# Refining a minibinder against a DUF3168 protein

The target is a DUF3168 domain-containing protein from Sphingomonadaceae.

Target sequence: MSAELAVRGAVLAALKGDAALMDRLNGLFEFAPARASPPYAVLGECLGSDWGAKDVEGRELRLTISLHDAGETPGRLAPAMARIDPAVRSVADAGEGWRVVTARLVRSRVARAGGREQSGWQAVMDYRLRAVREG

Starting minibinder: MEKEEALELLEELAELAEKFYAEYGEEYGLSYEKENEDNPTFEYREKNGNTLGFPIMLAAIEIYDEKKELKKQ

In silico complex, binder last:
């Protein structure tokens, strides 16, 4: 199994296993849902590139998590983001021989959904992870 | 009385947060933009290994939220 699939699966499990997070969401999806009751989160695709040294099999990974709410304020998003970050950072053993050695939130943004729709809020959390194959 | 006092304190916290963003935001990877009072954008970018900007951004969002909620009551 690729590092991308293994790490994405481990992140998904960590998020679903965080009761404080899941109590704040009506759903956590692997693909943008056609319809969902806000607030909800979407775990994006995991994209990777070669990382590491000649003797170390490693991948650098990018993973985006988005949150979506309907309302006049982003008040339900910030507490959920506060739970997402430690859950992602907790991932170490991703299975299939992969271990996450670093995880960093490189960017986050909270804004009105669609910019001018004026009825909802979106958060984006962009992570960079680095994983090595234990062997 | 509690609501009015809380709102005054939240206004003071919001002003301090805006001052912090204006004076130190770049150092913490923070930016804050708004087209109007109801359409702010809160942004964080990790910078120089400093991760304190993210919790500061979350706190600013919560201050904004509570201030808006109290004004609706």

All the structures and binding outcomes described here come from computation, and none has been measured.

## Design 1: R45Q/E46Q/L58A

With R45Q/E46Q/L58A, the minibinder is expected to be a much weaker binder than the starting design. No reliable complex emerges, so only the old contacts offer clues. Binder L58, on the second helix, rests against target A78, M81 and A82, a nonpolar patch that alanine is probably too short to cover. In a binder loop, E46 forms a salt bridge with target R104 that glutamine cannot keep, while R45 lies against the similarly charged target R107. The swaps' separate effects are unknown, and the starting design remains the current lead.

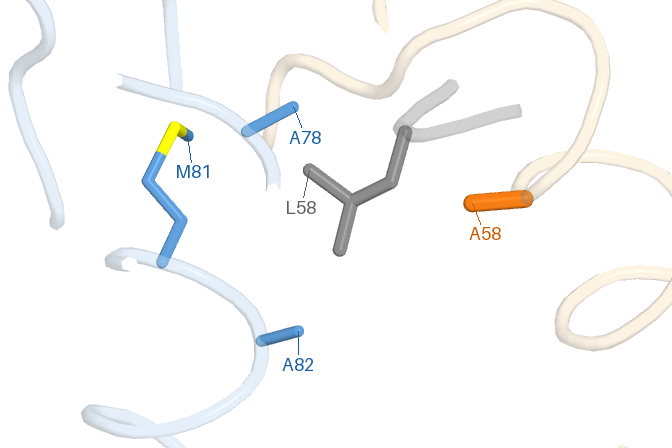
L58A laid onto the earlier design's pose near target A78, M81 and A82, with the old side chain gray, the new one orange and target residues blue. Only one of the repeated predictions is pictured each time, with dashes for its possible hydrogen bonds; the description keeps to bonds found in a majority of the models.

## Design 2: L16E/Y24R/P40V/N48D

The modelled interface improves with L16E/Y24R/P40V/N48D, and all four swaps are carried forward. Only binder position 40, on the second strand, steadily touches the target, meeting W121 as either proline or valine. Valine suits a strand better, and the other swaps might help the fold or overall charge. The contacts themselves do not explain the gain, especially as binder K72 loses its salt bridge with target E72.

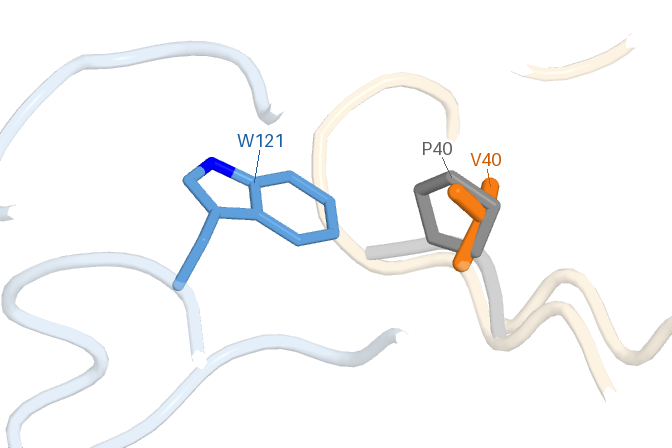
P40V beside target W121.

## Design 3: M57T

M57T alone makes a far poorer predicted binder, with no dependable placement on the target. Binder M57, on the second helix, only grazes target M81 and S108. Threonine is shorter, more polar and less comfortable in a helix, so it may leave a gap or unsettle the helix. Even a residue with slight contact can matter. Design 2 stays the current lead.

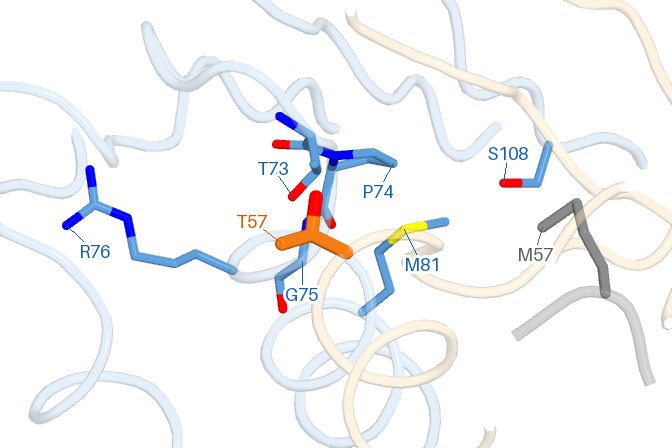
M57T laid onto the earlier design's pose, with target T73, P74, G75, R76, M81 and S108.

## Design 4: E43Q/Y44W/R45K/D65T

E43Q/Y44W/R45K/D65T leaves the modelled interface about as good as the current lead's and is not adopted. On the binder's strand, W44 keeps the backbone hydrogen bond to target S108 and extends its packing from L105 to V106 and R107. Binder Q43 gives up the salt bridge with target R107 and lies against R109, while K45 only brushes the target. Binder T65 still touches target T73 and G75 but loses the hydrogen bond to T73. Gains and losses may cancel.

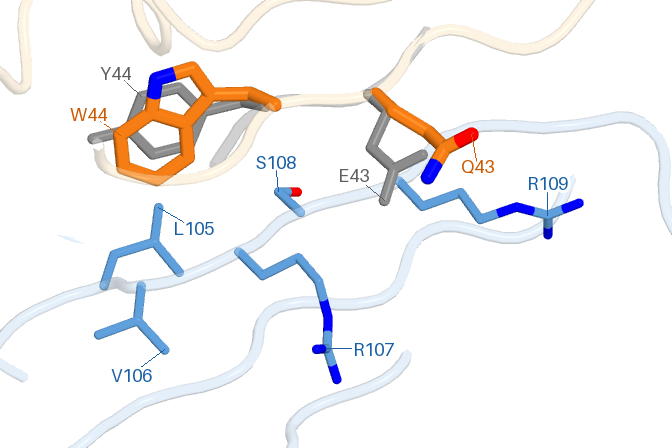
Y44W and E43Q along target L105 to R109.

## Design 5: D65S

D65S is expected to give a stronger binder, which becomes the current lead. On the binder's second helix, aspartate hydrogen-bonded to target T73. Serine stays against T73 but bonds to the backbone of G75. Binder E69 now hydrogen-bonds to target T73, and binder K72 regains its salt bridge with target E72. A small hydroxyl side chain seems to fit this target loop well, perhaps letting the end of the helix settle against it.

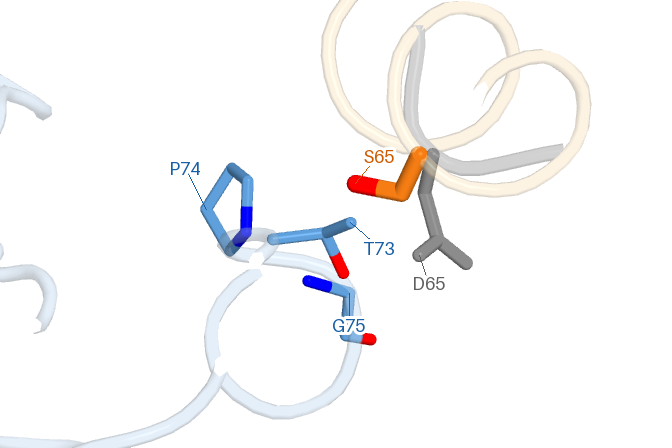
D65S beside target T73, P74 and G75.

## Design 6: E35R/F42Y/E46D/F54W

The modelled interface deteriorates sharply with E35R/F42Y/E46D/F54W, leaving no trustworthy complex and the current lead unchanged. Binder F54 sits among target M81, D85, L105, S108 and M125, between helix and sheet, where tryptophan may not fit. Binder R35 puts a positive charge where glutamate paired with target R116. The swaps also shorten binder E46, the partner of target R104, and add a hydroxyl to F42, whose backbone pairs with target V110. Any of these could contribute.

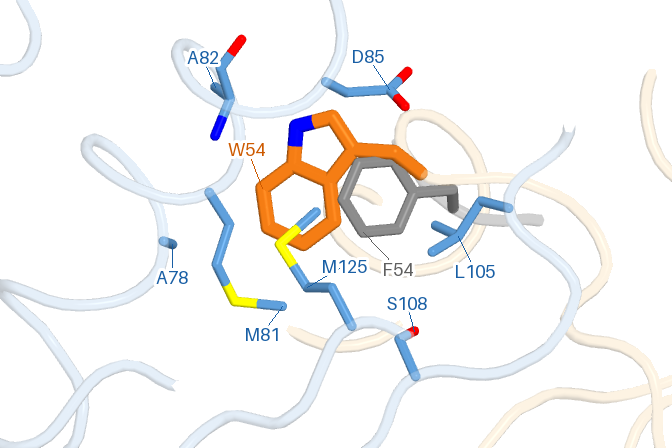
F54W among target A78, M81, A82, D85, L105, S108 and M125.

## Design 7: E62V

Predicted binding is essentially unchanged by E62V, so the swap is set aside. Binder E62, on the second helix, leans on target A78, which valine hardly reaches. The charge appears dispensable, and a short nonpolar side chain adds nothing in its place.

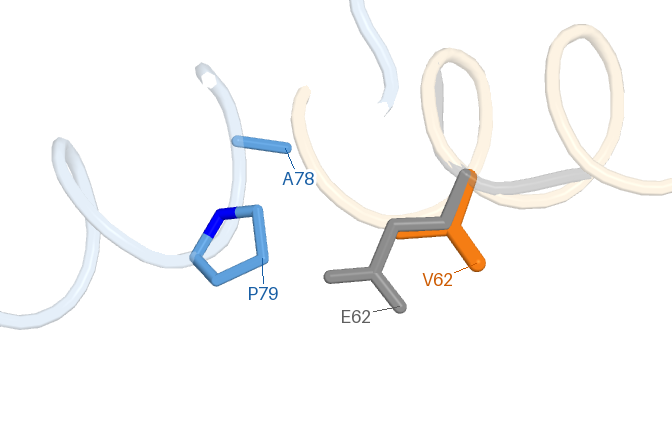
E62V near target A78 and P79.

## Design 8: T41I/R45E/K72R

T41I/R45E/K72R is neither a better nor a poorer predicted binder, and the current lead stands. On the binder's strand, I41 covers target R109 and A111 just as threonine did, and binder R72 preserves the salt bridge with target E72. Binder E45 removes a like-charge pairing with target R107 but makes only glancing contact. Meanwhile, binder E43 shifts its salt bridge from target R107 to R109, and binder F54 loses touch with target S108.

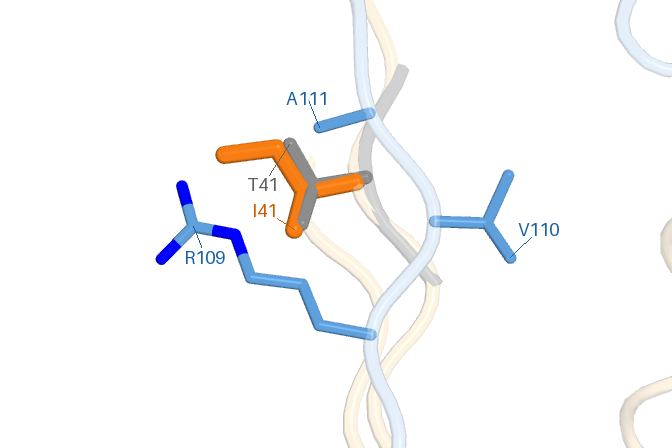
T41I against target R109, V110 and A111.

## Design 9: D38F/F42W/F54Y/K68I

D38F/F42W/F54Y/K68I is expected to be a much weaker binder and is dropped. The binder shifts, and its strand pairs differently: target V110 now bonds to the backbone of binder V40, while W42 bonds to target S108. Binder F38 loses the backbone hydrogen bond to target R112 and meets W121, displacing V40. Binder Y54 bonds to the backbone of target M81 but leaves S108, and I68 touches target E72 and T73. These new contacts apparently cannot make up for the altered strand alignment.

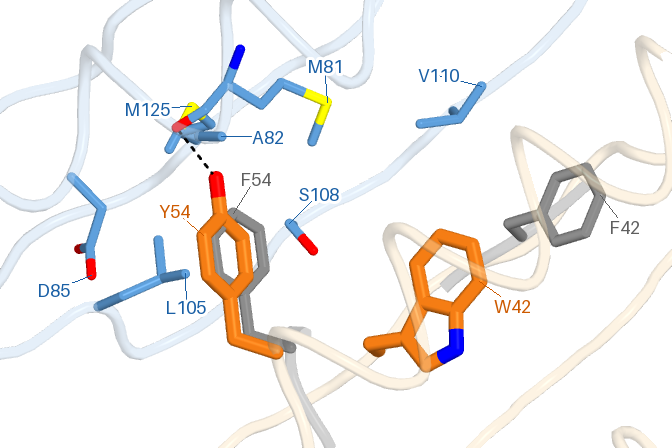
F54Y and F42W with target M81, A82, D85, L105, S108, V110 and M125.

## Design 10: Y44L/F54I/L58F

Y44L/F54I/L58F yields a far poorer predicted binder with no credible docking, so the current lead holds. Binder Y44 and F54 both press on target L105, and both lose their rings. Phenylalanine at binder position 58 adds bulk against target A78, M81 and A82. All the new residues are nonpolar, suggesting that shape matters here as well as hydrophobicity.

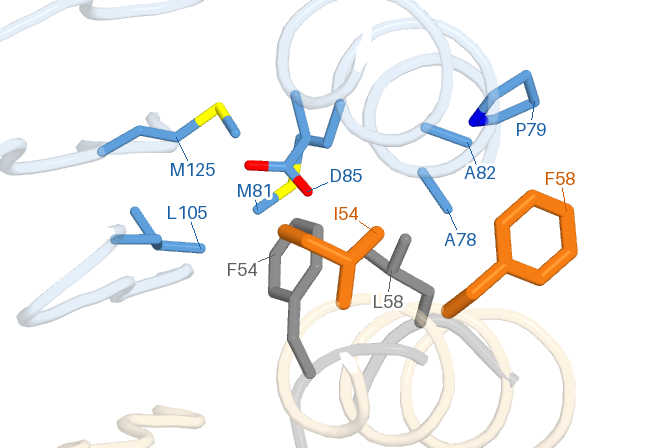
F54I and L58F with target A78, P79, M81, A82, D85, L105 and M125.

## Design 11: A14M/M57F/E62M

With A14M/M57F/E62M the modelled interface improves, making this the current lead. Binder F57 packs against target M81 and S108, which methionine only skimmed. Binder M62 spans target G75, A78 and P79, where glutamate met only A78. Fuller nonpolar coverage is a plausible cause, though no swap is tested alone. M14, on the binder's first helix, makes no lasting target contact.

The polar contacts also rearrange. Binder E43 adds a salt bridge with target R109. Binder E46 moves its salt bridge from target R104 to R89, now packing on R104 and letting go of V106.

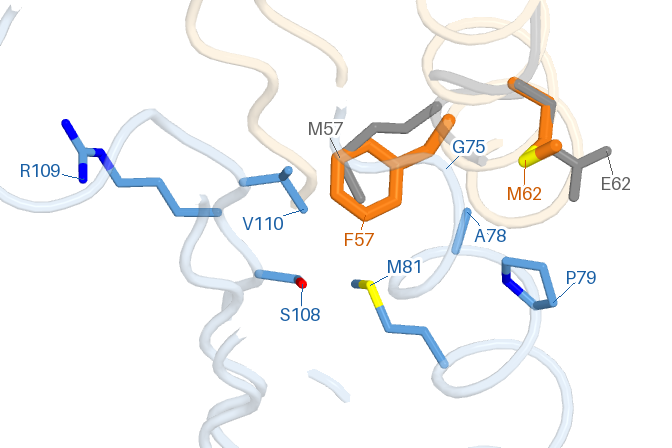
E62M and M57F with target G75, A78, P79, M81, S108, R109 and V110.

## Design 12: D38S/T41V/K47V/K68E

The modelled interface holds level with D38S/T41V/K47V/K68E, and the swaps are not kept. Binder S38 retains the hydrogen bond to target R112, which uses the binder's backbone. Binder V41 still covers target R109 and A111, and Y44 gains packing on target S108. Binder position 47 remains at the fringe of target R104. At binder position 68, glutamate removes a like charge near target R112 but loosens contact with T73, possibly an even trade.

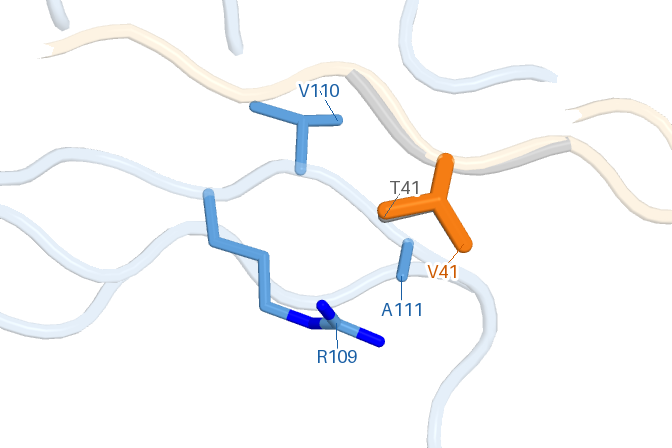
T41V against target R109, V110 and A111.

## Design 13: F42E/Y44L/K68N/K72Q

A much weaker binder is expected from F42E/Y44L/K68N/K72Q, which finds no convincing position on the target and is discarded. Binder F42 and Y44 pair through their backbones with target V110 and S108. Their rings may help hold that strand in place, and Y44 also packs on target L105. The helix swaps replace binder K68, which touched target T73, and K72, the charged partner of target E72.

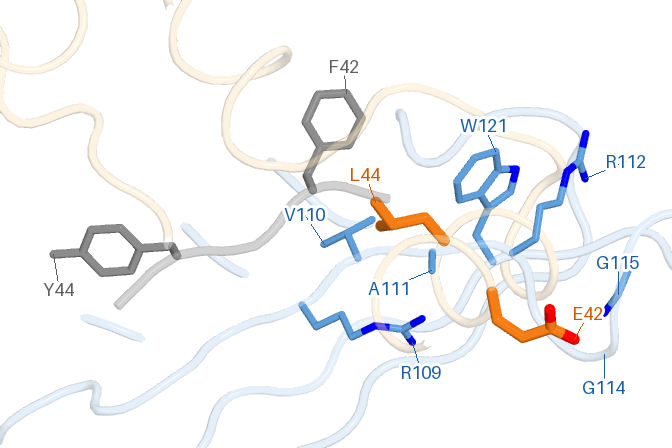
Y44L and F42E laid onto the earlier design's pose, with target R109 to R112, G114, G115 and W121.

## Design 14: T41W/M62H/E69P

T41W/M62H/E69P makes the modelled interface deteriorate greatly, and the current lead is retained. Binder W41 still meets target R109 and A111, but its neighbours V40 and E43 lose their packing on target W121 and R109, respectively. Binder H62 no longer holds target G75, A78 and P79, and P69 loses the hydrogen bond to target T73. Proline also lacks the backbone NH that a helix needs, so it may distort this end.

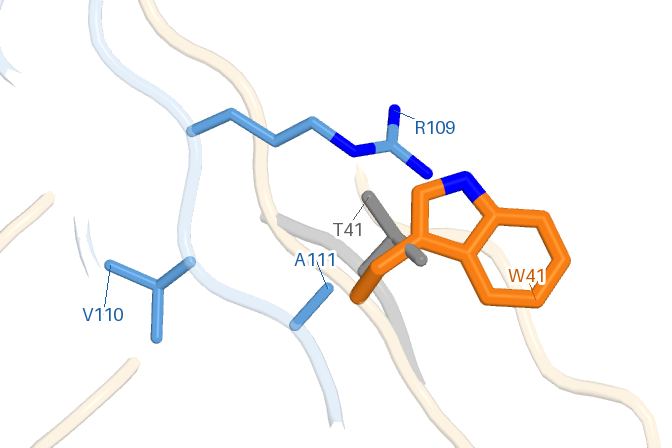
T41W against target R109, V110 and A111.

## Design 15: E43P/L58N/E69I

E43P/L58N/E69I is a far poorer predicted binder, without a reliable bound structure, and is not carried forward. Proline at binder position 43 removes the charge that paired with target R107 and R109, and probably disrupts the strand. Binder N58 offers a polar amide to nonpolar target A78, M81 and A82. Binder I69 has no side-chain group to hydrogen-bond with target T73.

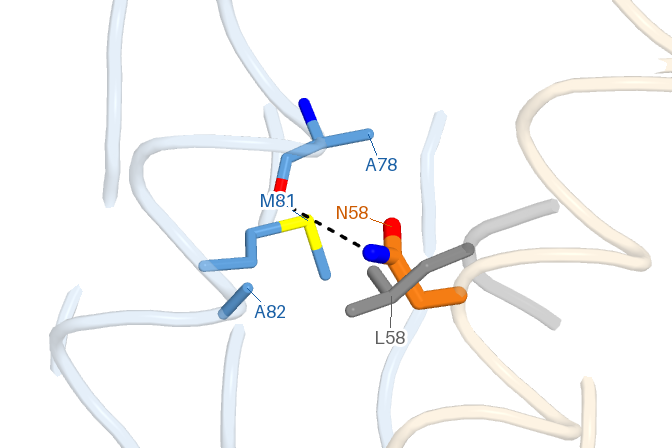
L58N facing target A78, M81 and A82.

## Design 16: N36Q/V40M/S65Y

The modelled interface deteriorates markedly under N36Q/V40M/S65Y, so the current lead stays. Binder position 36 has no stable target contact either way, and M40 only skims target W121 and V110 to R112. Binder Y65 touches target T73 and G75 but lacks serine's hydrogen bond. The binder moves, costing E43, F57 and M62 their packing on target R109, S108 and G75, respectively. Tyrosine's bulk may be pushing the helix away.

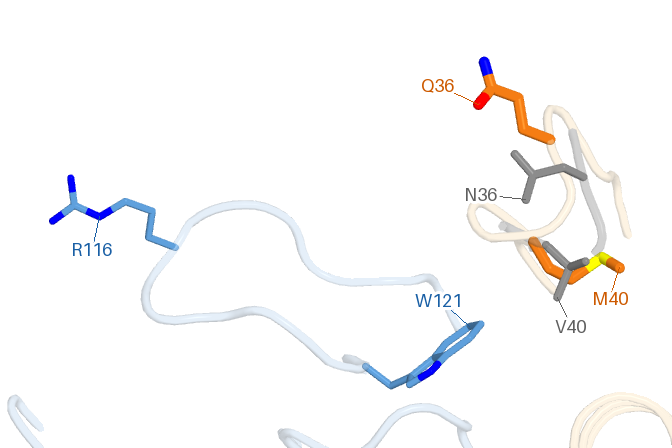
V40M and N36Q with target R116 and W121.

## Design 17: K72L

K72L is expected to bind about as well as the current lead and does not replace it. Leucine at the end of the binder's second helix still touches target E72, without the salt bridge. Binder K68 gains a hydrogen bond to that target residue's backbone. The salt bridge seems either minor or easily replaced.

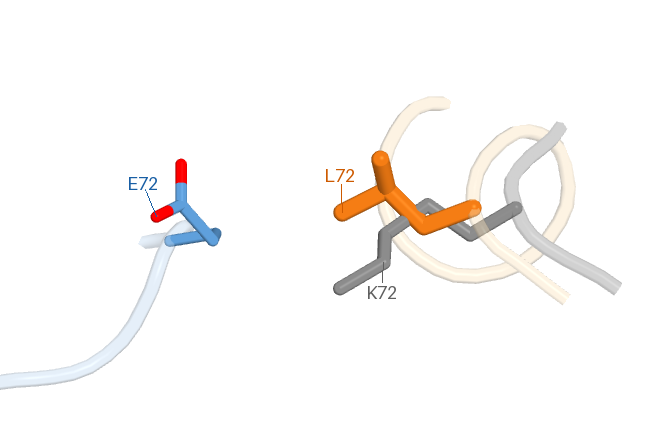
Binder swap K72L beside target E72.

## Design 18: E43Q/F54Y/L58T/K68E

E43Q/F54Y/L58T/K68E gives a much poorer predicted binder and is left behind. Binder Y54 keeps only target L105, losing M81, D85 and M125, while T58 scarcely reaches target A78. Binder Q43 loses both arginine salt bridges, and E68 just brushes target T73. Binder E46 also loses its bonds to target R89 and L105. Since E43Q and K68E each appeared in a design with unchanged predicted binding, suspicion falls mainly on positions 54 and 58.

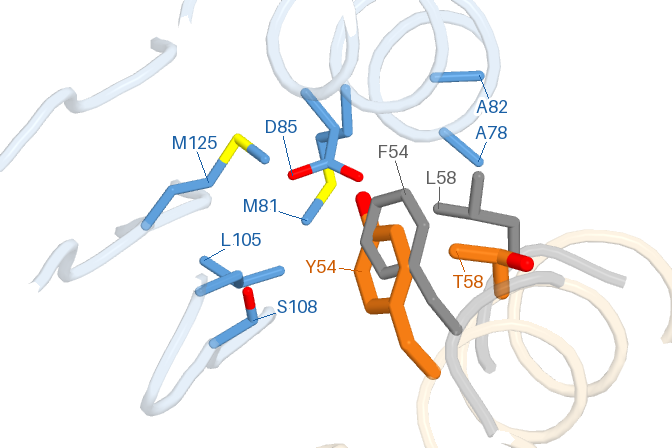
F54Y and L58T with target A78, M81, A82, D85, L105, S108 and M125.

## Design 19: D38Y/E43L/K68Y

D38Y/E43L/K68Y is expected to be a far weaker binder than the current lead, with no well-defined complex, and is not kept. Binder L43 cannot pair with the charges of target R107 and R109. Tyrosines replace binder D38 and K68, both near target R112, and could crowd that region. Which swap matters most is unresolved.

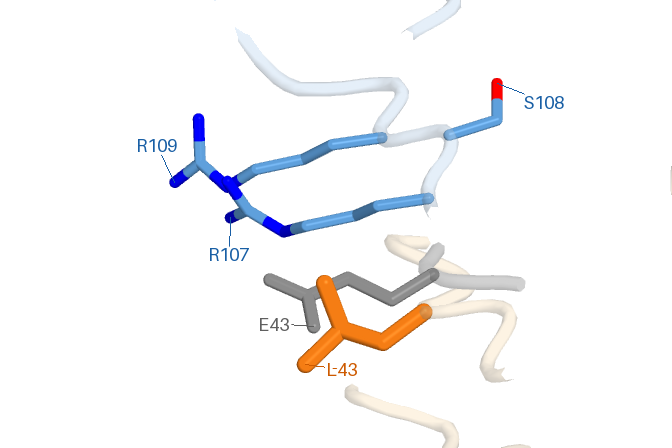
E43L laid onto the earlier design's pose, beside target R107, S108 and R109.

## The final design

Design 11 is the best overall and a far better predicted binder than the start. It carries A14M/L16E/Y24R/P40V/N48D/M57F/E62M/D65S.

Final sequence: MEKEEALELLEELMEEAEKFYAERGEEYGLSYEKENEDNVTFEYREKDGNTLGFPIFLAAIMIYSEKKELKKQ

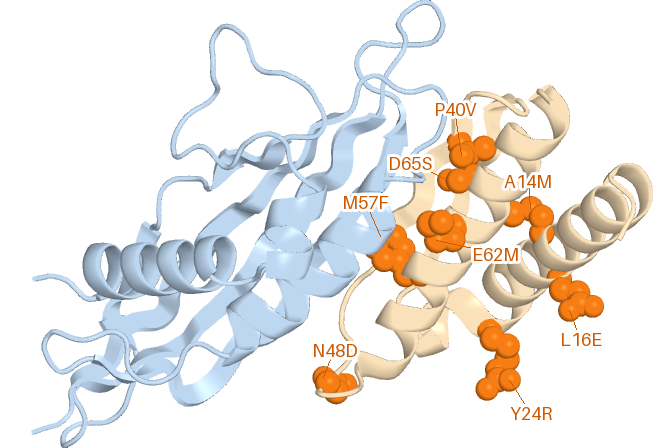
The whole final complex, with the target pale blue, the binder pale orange and side chains that differ from the start as orange spheres.

## What this target wants

The predictions favor a binder that pairs a strand with the target's sheet and lays a helix alongside it. On that strand, binder F42 and Y44 make backbone bonds to target V110 and S108. They favor keeping phenylalanine at 42, an aromatic at 44, valine at 40, and threonine, valine or isoleucine at 41. Acidic binder residues at 35, 43 and 46 complement target R116, R107, R109 and R89, although glutamine at 43 was tolerated in one combination.

On the helix, the models favor nonpolar side chains of the right shape. Binder F54, F57, L58 and M62 cover the surface around target A78, M81 and L105, while I61 and Y64, never varied, meet target P74. Serine is favored at binder position 65, beside target T73 and G75. Binder positions 45 and 72 appear permissive.

The predictions argue against threonine at binder position 57. They also disfavor replacing F42, F54 or L58, placing proline at 43 or 69, and putting large rings at 38, 41, 65 or 68, though these warnings come from combined swaps and are less certain for any one position.